# Exploring substitutions in a nanobody against a rhodanese-like protein

The target is a rhodanese-like domain-containing protein from Halobacteria.

Target sequence: MTVTEIDPDEVSPERVDIIDIRDTDDFREGHIPHAANIPLGDLEDVVDDRDWGDEVVVACYVGQTSKQAARLIDAYADDATVASMAGGYESWDGPLERPESRSPSSADDD

Starting nanobody, numbered sequentially: QWQLVESGGGLVQAGGSLRLSCTASGFLESALYVGWYRQTAGNEREWVAFILARSFIDYADSVKGRFTISRDNAKNTVYLQMNSLKPEDTAVYYCATAFYGRGGRYSWGQGTPVTVSS

Structure prediction before any mutation:
């Protein structure tokens, strides 16, 4: 059986752990609310040490590599349901956020 | 441009074995992902097996126990050893890679056909 896929319109960011496996620069430009960034190249190094929640959704650019990442996480996340977001960020029509920052790029301090 | 070349396909009787090779023109050890897929006419490509950069390996349920993926970085090659072949394994087999800086997109080979006769 292949990895479970979830349509982007069924993702509830406040109810699941979103793992964004894109490059960090792309994550910083905009990501699904509450997502954590673990680029695919780093995931193997950290997967065994992370406390996984009950429900995990993995997102990449187009929904391809997130399938393999979901299988990796599922191998280490004993009690979690792990799914890959179909179509990735290309198919995401929901809100996007950026990491909070005190940098000059903040629009709040004119 | 990365190029991937699959080889080792052919005609084999059910119960037989084949070893497929995927050789890259670039540095395969920098790949985030190397995987094998297969495709029959009129269908989407079906995932078969993959190996990640740190050697995490997984297989589709339909091939687990019969197929083995391995990597030889010195030869810039990934192998798929296919044993106990069934007519249902008949397909064109493709390898795919993903690299740092590609945003998780795959680069594909042109495929190698495998026919398993009953």
């Amino acid at each position: 059986m292949t990895v479970t896929e979830i349509d982007p319109d069924e993702v509830s960011p406040e109810r699941v752990d979103i793992i964004d496996i894109r490059d960090t620069d792309d994550f910083r430009e905009g990501h699904i609310p509450h997502a954590a960034n673990i680029p695919l190249g780093d995931l193997e190094d950290v997967v065994d040490d992370r406390d996984w929640g009950d429900e995990v959704v993995v997102a990449c650019y187009v929904g391809q590599t997130s399938k393999q990442a979901a299988r990796l996480i599922d191998a280490y996340a004993d009690d979690a349901t792990v799914a890959s977001m179909a179509g990735g960020y290309e198919s995401w029509d929901g809100p996007l956020e950026r990491p909070e920052s005190r940098s000059p790029s903040s629009a709040d301090d004119d | 441009q990365w190029q991937l070349v699959e080889s080792g396909g052919g005609l084999v009787q059910a119960g037989g074995s084949l070893r497929l090779s995927c050789t890259a023109s670039g540095f395969l050890e920098s790949a985030l992902y190397v995987g094998w897929y297969r495709q029959t006419a009129g269908n989407e490509r079906e995932w078969v097996a993959f190996i990640l950069a740190r050697s995490f390996i997984d297989y589709a349920d339909s091939v687990k126990g019969r197929f083995t993926i391995s990597r030889d970085n010195a030869k810039n090659t990934v192998y798929l050893q296919m044993n106990s072949l069934k007519p249902e394994d008949t397909a064109v087999y493709y390898c795919a890679t993903a690299f740092y800086g590609r945003g998780g997109r795959y680069s594909w080979g042109q495929g190698t056909p495998v026919t398993v006769s009953s």

None of these binders has been made or tested, and all structures and binding effects are predictions.

## Trial 1: G104S

Binder Gly104, in CDR3, grazes target Tyr61, Gln64 and Thr65. Modelling G104S suggests essentially unchanged binding. Serine only brushes Tyr61, apparently adding nothing useful, so the starting design remains the current lead.

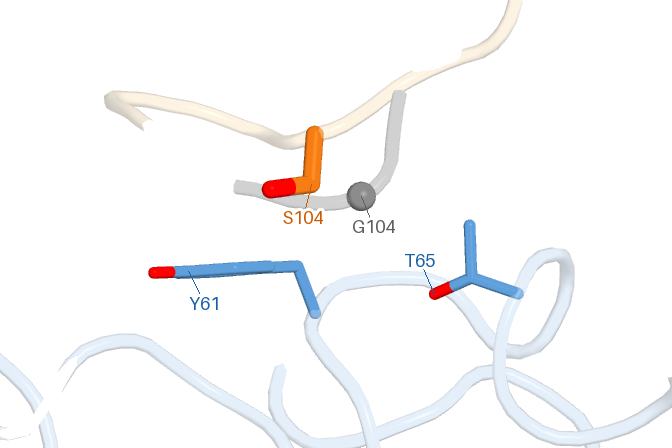
G104S, with the old residue gray, the new one orange, and target Tyr61 and Thr65 blue. Only one of the repeated predictions is pictured each time, with dashes for its possible hydrogen bonds; only those that persist from model to model count as bonds in the text.

## Trial 2: G103R

Binder Gly103 lightly touches target Tyr61. Given G103R, the nanobody is predicted to bind better. Arginine lies against Tyr61 and forms a salt bridge with target Asp26, probably profiting from both its reach and its charge. G103R is carried forward.

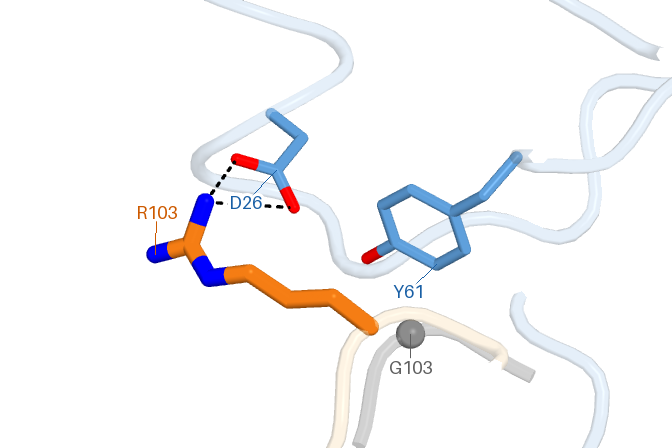
G103R beside target Asp26 and Tyr61.

## Trial 3: Y100R

Binder Tyr100 rests against target Asp23. As a variant of the current lead, Y100R is predicted to be about equally effective. Arginine merely skims target Gly41, suggesting that the tyrosine contact contributes little. The lead is unchanged.

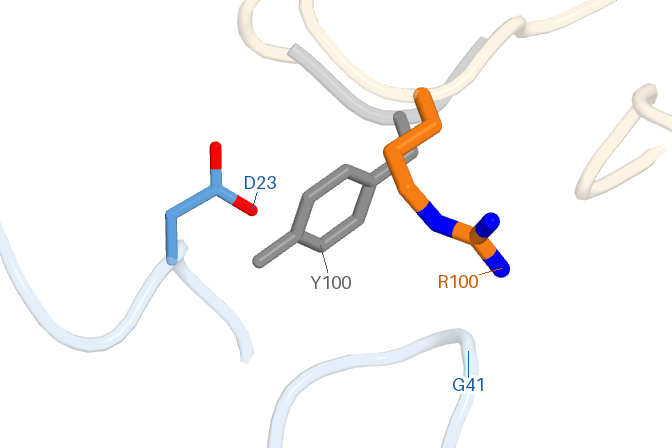
Y100R near target Asp23 and Gly41.

## Trial 4: L52I, F56G, Y100I, G104P

In the binder's CDR2, Leu52 contacts target Glu44 and Leu72. Binder Phe56 covers both, plus Arg71, Ala75 and Tyr76, and its backbone hydrogen-bonds to Glu44. In CDR3, Tyr100 meets target Asp23, while Gly104 grazes target Tyr61, Val62 and Gln64.

With these substitutions, the binder is expected to rank far below the current lead, which stays. No reliable bound structure emerges. Losing the phenyl ring is a plausible cause, though no substitution is isolated.

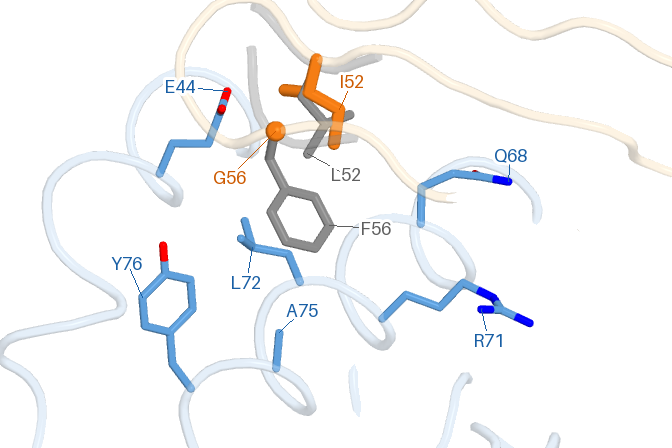
F56G and L52I overlaid on the earlier pose, with target Glu44, Arg71, Leu72 and Tyr76.

## Trial 5: F56K

Here binder Phe56, which lies across target Glu44, Arg71, Leu72, Ala75 and Tyr76, changes alone. Modelling F56K suggests much poorer binding, and the variant cannot be placed with confidence. Lysine probably suits this largely nonpolar patch badly and brings positive charge near Arg71. Phenylalanine stays.

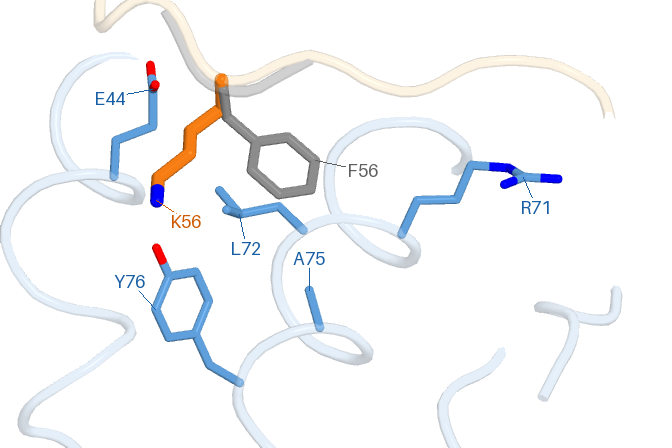
F56K overlaid on the earlier pose, with target Arg71, Leu72, Ala75 and Tyr76.

## Trial 6: A53G, F99T, G101E, Y106F

The backbone of binder Ala53 hydrogen-bonds to target Glu44. In CDR3, Phe99 has no steady partner, Gly101 brushes target Asp23, and Tyr106 contacts target Gln64 and Thr65 while hydrogen-bonding to Gln68.

Given these substitutions, the nanobody is expected to bind much as before. Phe106 keeps Gln64 but loses Thr65 and Gln68, while Thr99 and Glu101 have no lasting contacts. Gly53 only grazes Glu44, but binder Ser55 gains a hydrogen bond there, and Leu52 shifts onto target Leu40 and Gln68. Gains and losses may cancel, and the lead stands.

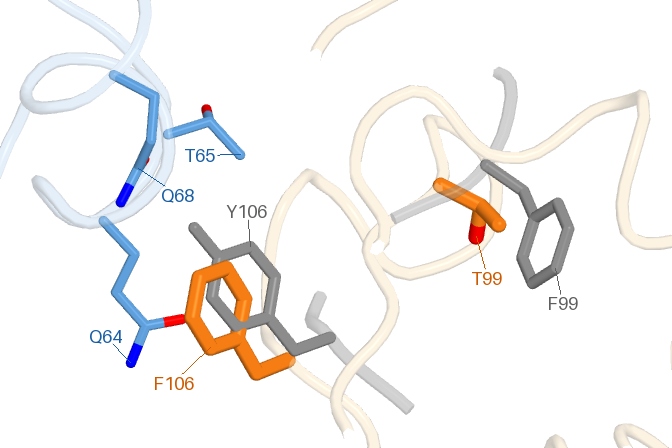
Y106F and F99T, with target Gln64, Thr65 and Gln68.

## Trial 7: L32D, Y33S, F56K

In the binder's CDR1, Leu32 touches target Leu40 and Tyr33 touches target Gln68. Binder Phe56 covers the patch around Leu72. This variant is predicted to be far weaker than the current lead and is dropped. It has no dependable pose, but F56K alone does the same, so the CDR1 changes cannot be judged.

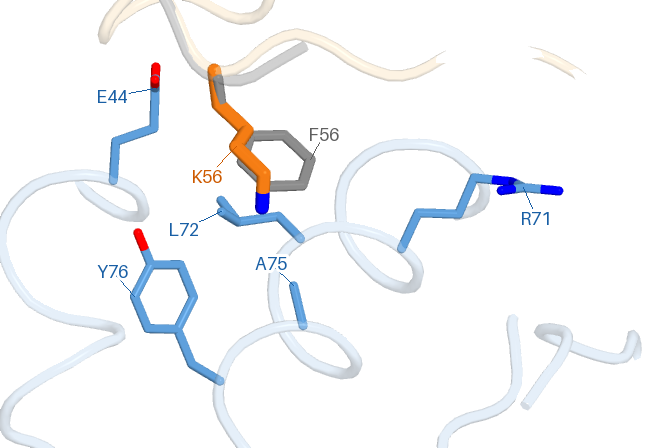
F56K superimposed on the earlier pose, near target Arg71, Leu72 and Ala75.

## Trial 8: Y100R, R102S

Binder Tyr100 contacts target Asp23, while binder Arg102 has no steady partner. With Y100R and R102S, the binder is predicted to rank above the current lead, and both are kept.

Arg100 skims target Gly41 and Ser102 makes no lasting contact, so the contacts do not explain the gain. Since Y100R alone was neutral, R102S appears to matter, by itself or in combination.

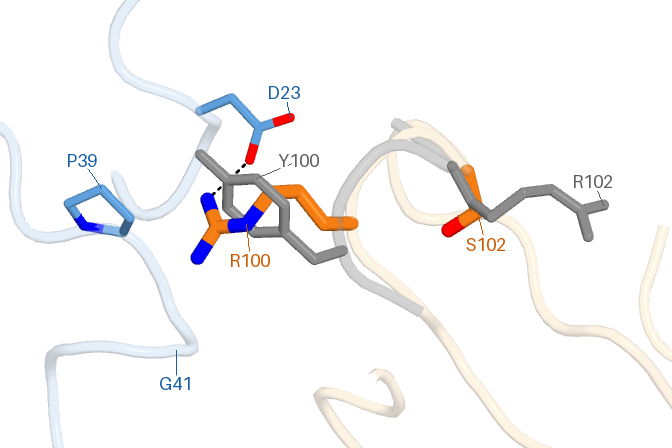
Y100R and R102S, with target Asp23, Pro39 and Gly41.

## Trial 9: R54Y, F56K, G101N, Y106L

Binder Arg54 contacts target Glu44 and forms a salt bridge with Asp45. Binder Phe56 covers the Leu72 patch, Gly101 grazes target Asp23, and Tyr106 engages target Gln64, Thr65 and Gln68.

Modelling suggests much poorer binding, so the lead stays. Tyr54 loses the salt bridge, Leu106 retains only Gln64, and Lys56 leaves the patch for target Val47. Target Arg71 also loses binder Phe50 and its salt bridge with binder Asp58, suggesting that the disruption spreads beyond the substituted sites.

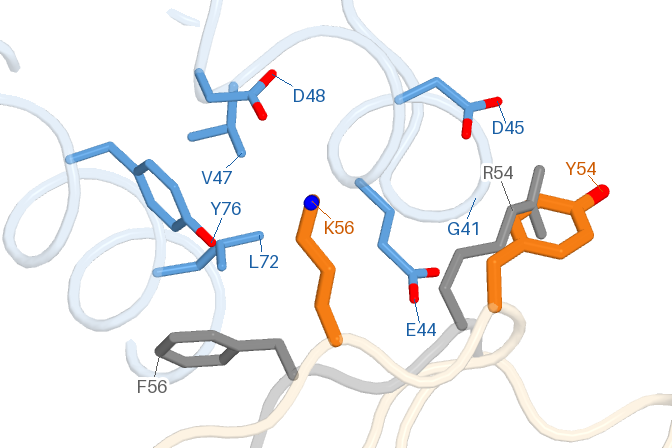
F56K and R54Y, with target Glu44, Asp45, Val47 and Leu72.

## Trial 10: Y33I, A98V, Y106F

Binder Tyr33 rests on target Gln68, and Ala98 just reaches target Thr65. Binder Tyr106 contacts Thr65 and hydrogen-bonds to Gln68 and the backbone of target Gln64.

Given these substitutions, the nanobody is predicted to bind better, and all are carried forward. Ile33 spans target Leu40, Thr65 and Gln68, and Val98 presses against Thr65. Phe106 keeps its packing without the hydroxyl, while binder Tyr37 now hydrogen-bonds to Gln68. Closer nonpolar packing around Thr65 may explain the joint gain.

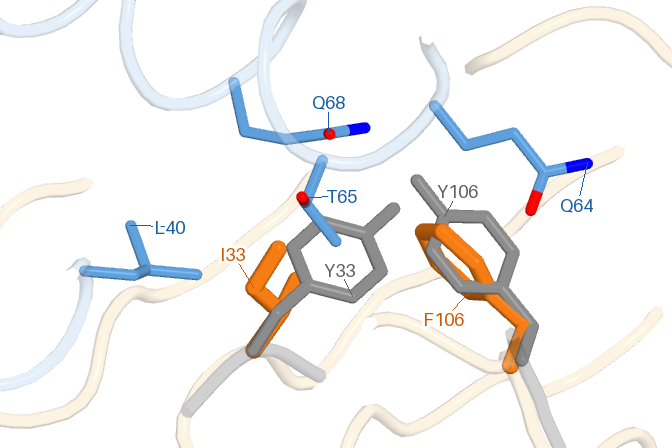
Y106F and Y33I, with target Leu40, Gln64, Thr65 and Gln68.

## Trial 11: I33L, F50Y, F106L

Binder Ile33 spans target Leu40, Thr65 and Gln68, Phe50 meets target Gln68 and Arg71, and Phe106 meets target Gln64 and Thr65. This variant is predicted to be a far weaker binder, and is dropped.

Leu33 and Tyr50 retain only Gln68, Leu106 hardly reaches Gln64, and CDR2 contacts rearrange. Side-chain shape seems to matter here as well as hydrophobicity.

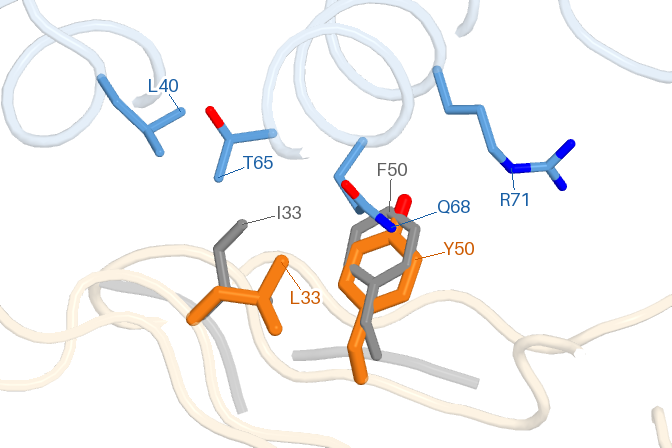
I33L and F50Y, with target Leu40, Thr65, Gln68 and Arg71.

## Trial 12: S30D

Binder Ser30 has no steady target contact. With S30D, the binder is expected to rank alongside the current lead, which is retained. Aspartate also finds no partner, probably explaining the indifference.

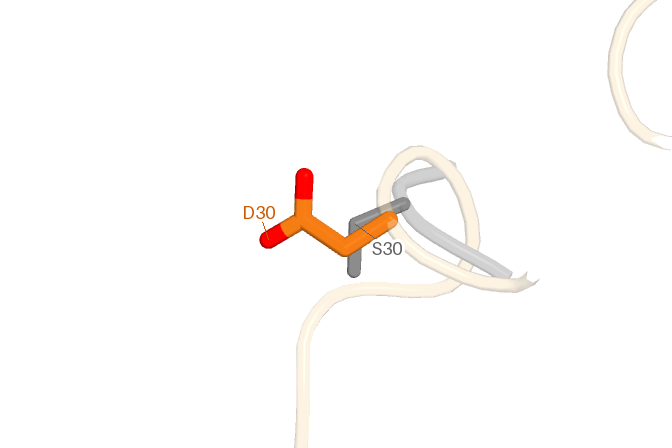
S30D, with no target residue close enough to draw.

## Trial 13: S30D, R100K, R103G

Binder Ser30 lacks a partner, Arg100 skims target Gly41, and Arg103 engages target Asp26 and Tyr61. Modelling these substitutions suggests poorer binding, so the lead holds.

Asp30 and Lys100 make no lasting contacts, while Gly103 loses the salt bridge and only grazes Tyr61. Undoing G103R is a plausible cause, although CDR2 contacts also shift.

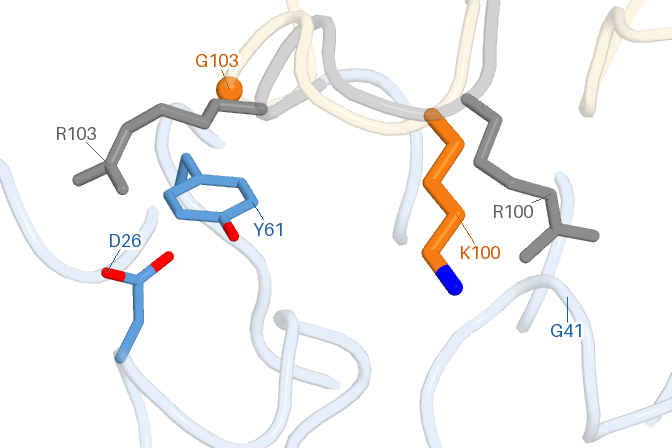
R103G and R100K, with target Asp26, Gly41 and Tyr61.

## Trial 14: L32N, R54Y, V98S, R103L

Binder Leu32 and Val98 contact target Leu40 and Thr65, respectively, while binder Arg54 and Arg103 pair with target Asp45 and Asp26. Given these substitutions, the nanobody is expected to bind worse, and none is kept.

Asn32 still meets Leu40, Tyr54 hydrogen-bonds to Asp45, and Leu103 lies on target Tyr61. However, both salt bridges vanish and Ser98 scarcely reaches Thr65, which together may account for the decline.

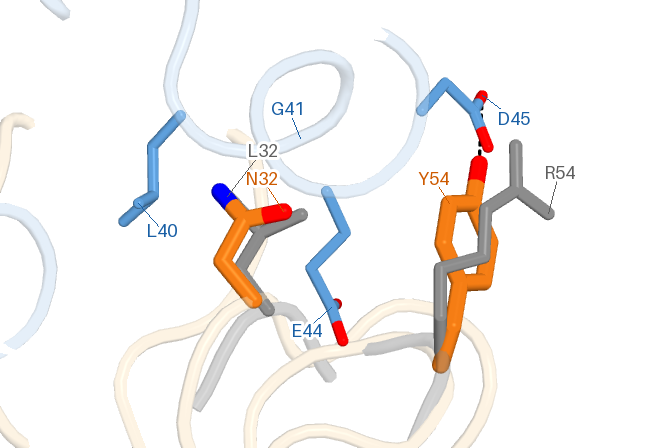
R54Y and L32N, with target Leu40, Glu44 and Asp45.

## Trial 15: S30D, A53G, F99T, G101A

Of these binder residues, only Ala53 has a steady contact, a backbone hydrogen bond to target Glu44. The variant is predicted to be a stronger binder and becomes the current lead.

Gly53 only brushes Glu44, binder Ser55 hydrogen-bonds to it, and Leu52 moves onto target Leu40 and Gln68. The other new residues have no steady partners. Similar rearrangements accompany neutral and weaker variants in trials 6, 11 and 13, so the contacts leave this gain unexplained.

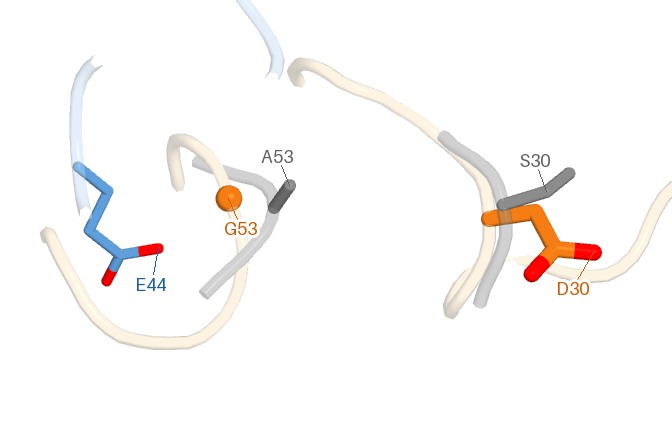
A53G and S30D, with target Glu44.

## Trial 16: L32F, I33M, L52H

Binder Leu32, Ile33 and Leu52 converge on target Leu40, with Ile33 also reaching target Thr65 and Gln68, and Leu52 reaching target Gln68 and Leu72. With these substitutions, the binder is predicted to rank far below the current lead, which stays.

Phe32 and Met33 add target Gly41 and Ala69, but Met33 loses Thr65 and His52 loses Leu40. Binder Tyr37 loses its bond to Gln68, and Phe50 leaves target Arg71. The reshaped cluster probably fits less snugly.

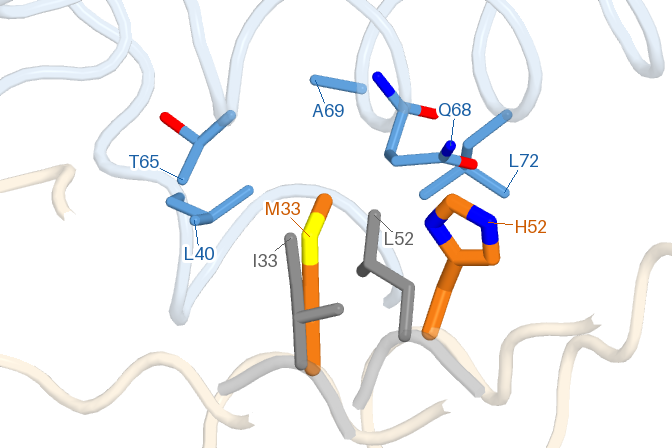
L52H and I33M, with target Leu40, Thr65, Gln68, Ala69 and Leu72.

## Trial 17: I33Q, G53Y

Binder Ile33 spans target Leu40, Thr65 and Gln68, while Gly53 grazes target Glu44. Modelling the pair suggests much poorer binding, and it is dropped.

Gln33 keeps only Gln68. The Tyr53 backbone bonds to Glu44, while binder Leu52 and Ser55 lose their recently gained contacts. Polarity at position 33, bulk at 53, or both may be responsible.

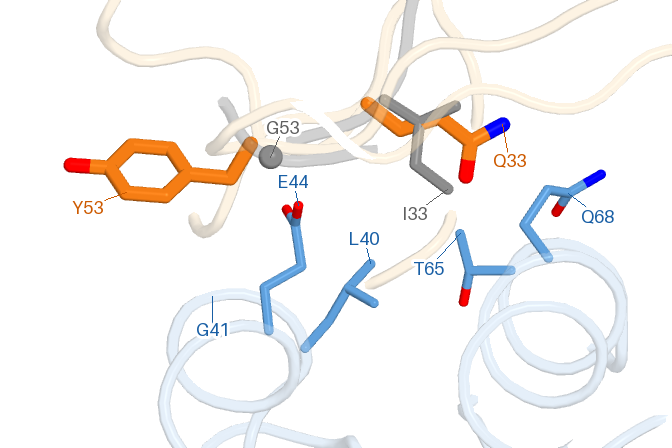
I33Q and G53Y, with target Leu40, Glu44, Thr65 and Gln68.

## Trial 18: G53R, R103V, G104R

Binder Gly53 brushes target Glu44, Arg103 engages target Asp26 and Tyr61, and Gly104 skims the surface around Tyr61. Given these substitutions, the nanobody is predicted to bind worse, so the lead stands.

Val103 and Arg104 both contact Tyr61, but neither pairs with Asp26. The Arg53 backbone bonds to Glu44, and binder Leu52 and Ser55 revert as in trial 17. Either the missing salt bridge or the CDR2 change could contribute.

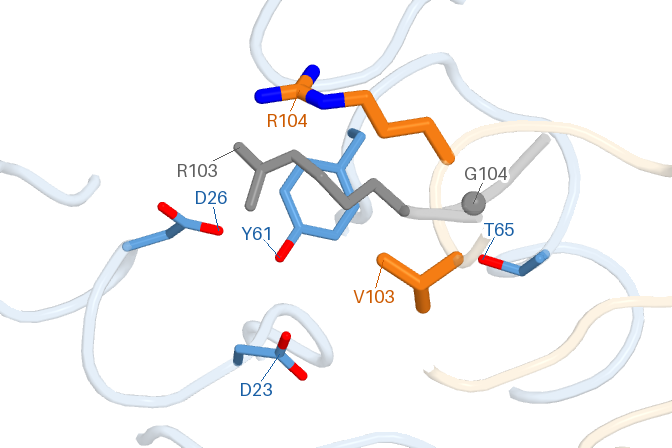
G104R and R103V, with target Asp23, Asp26, Tyr61 and Thr65.

## What this target wants from a binder

The best design comes from trial 15 and is predicted to bind far better than the start. It carries S30D, Y33I, A53G, A98V, F99T, Y100R, G101A, R102S, G103R and Y106F.

Final sequence: QWQLVESGGGLVQAGGSLRLSCTASGFLEDALIVGWYRQTAGNEREWVAFILGRSFIDYADSVKGRFTISRDNAKNTVYLQMNSLKPEDTAVYYCATVTRASRGRFSWGQGTPVTVSS

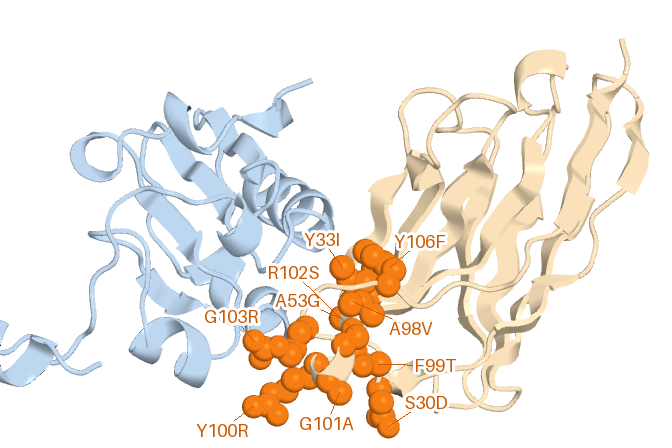
The final complex, with the target pale blue, the binder pale orange and side chains changed from the start as orange spheres.

The predictions favor a closely fitted nonpolar core against the target's helices. Binder Phe56, over target Arg71, Leu72 and Ala75, has the clearest support. Combined substitutions point to branched aliphatic residues at binder positions 32, 33, 52 and 98, around target Leu40 and Thr65, and to phenylalanines at 50 and 106. Binder Tyr37 and Ser55 add hydrogen bonds to target Gln68 and Glu44.

Around this core, the predictions favor complementary charge, most clearly binder Arg103 against target Asp26. In the final model, binder Arg54, Arg105 and Asp58 pair with target Asp45, Glu90 and Arg71, respectively. Binder Arg100 also pairs with target Asp23, a contact not seen when it was introduced.

The predictions argue against replacing Phe56 with lysine, and more tentatively against giving up salt bridges, adding bulk at position 53, or placing polar or differently shaped side chains in the core.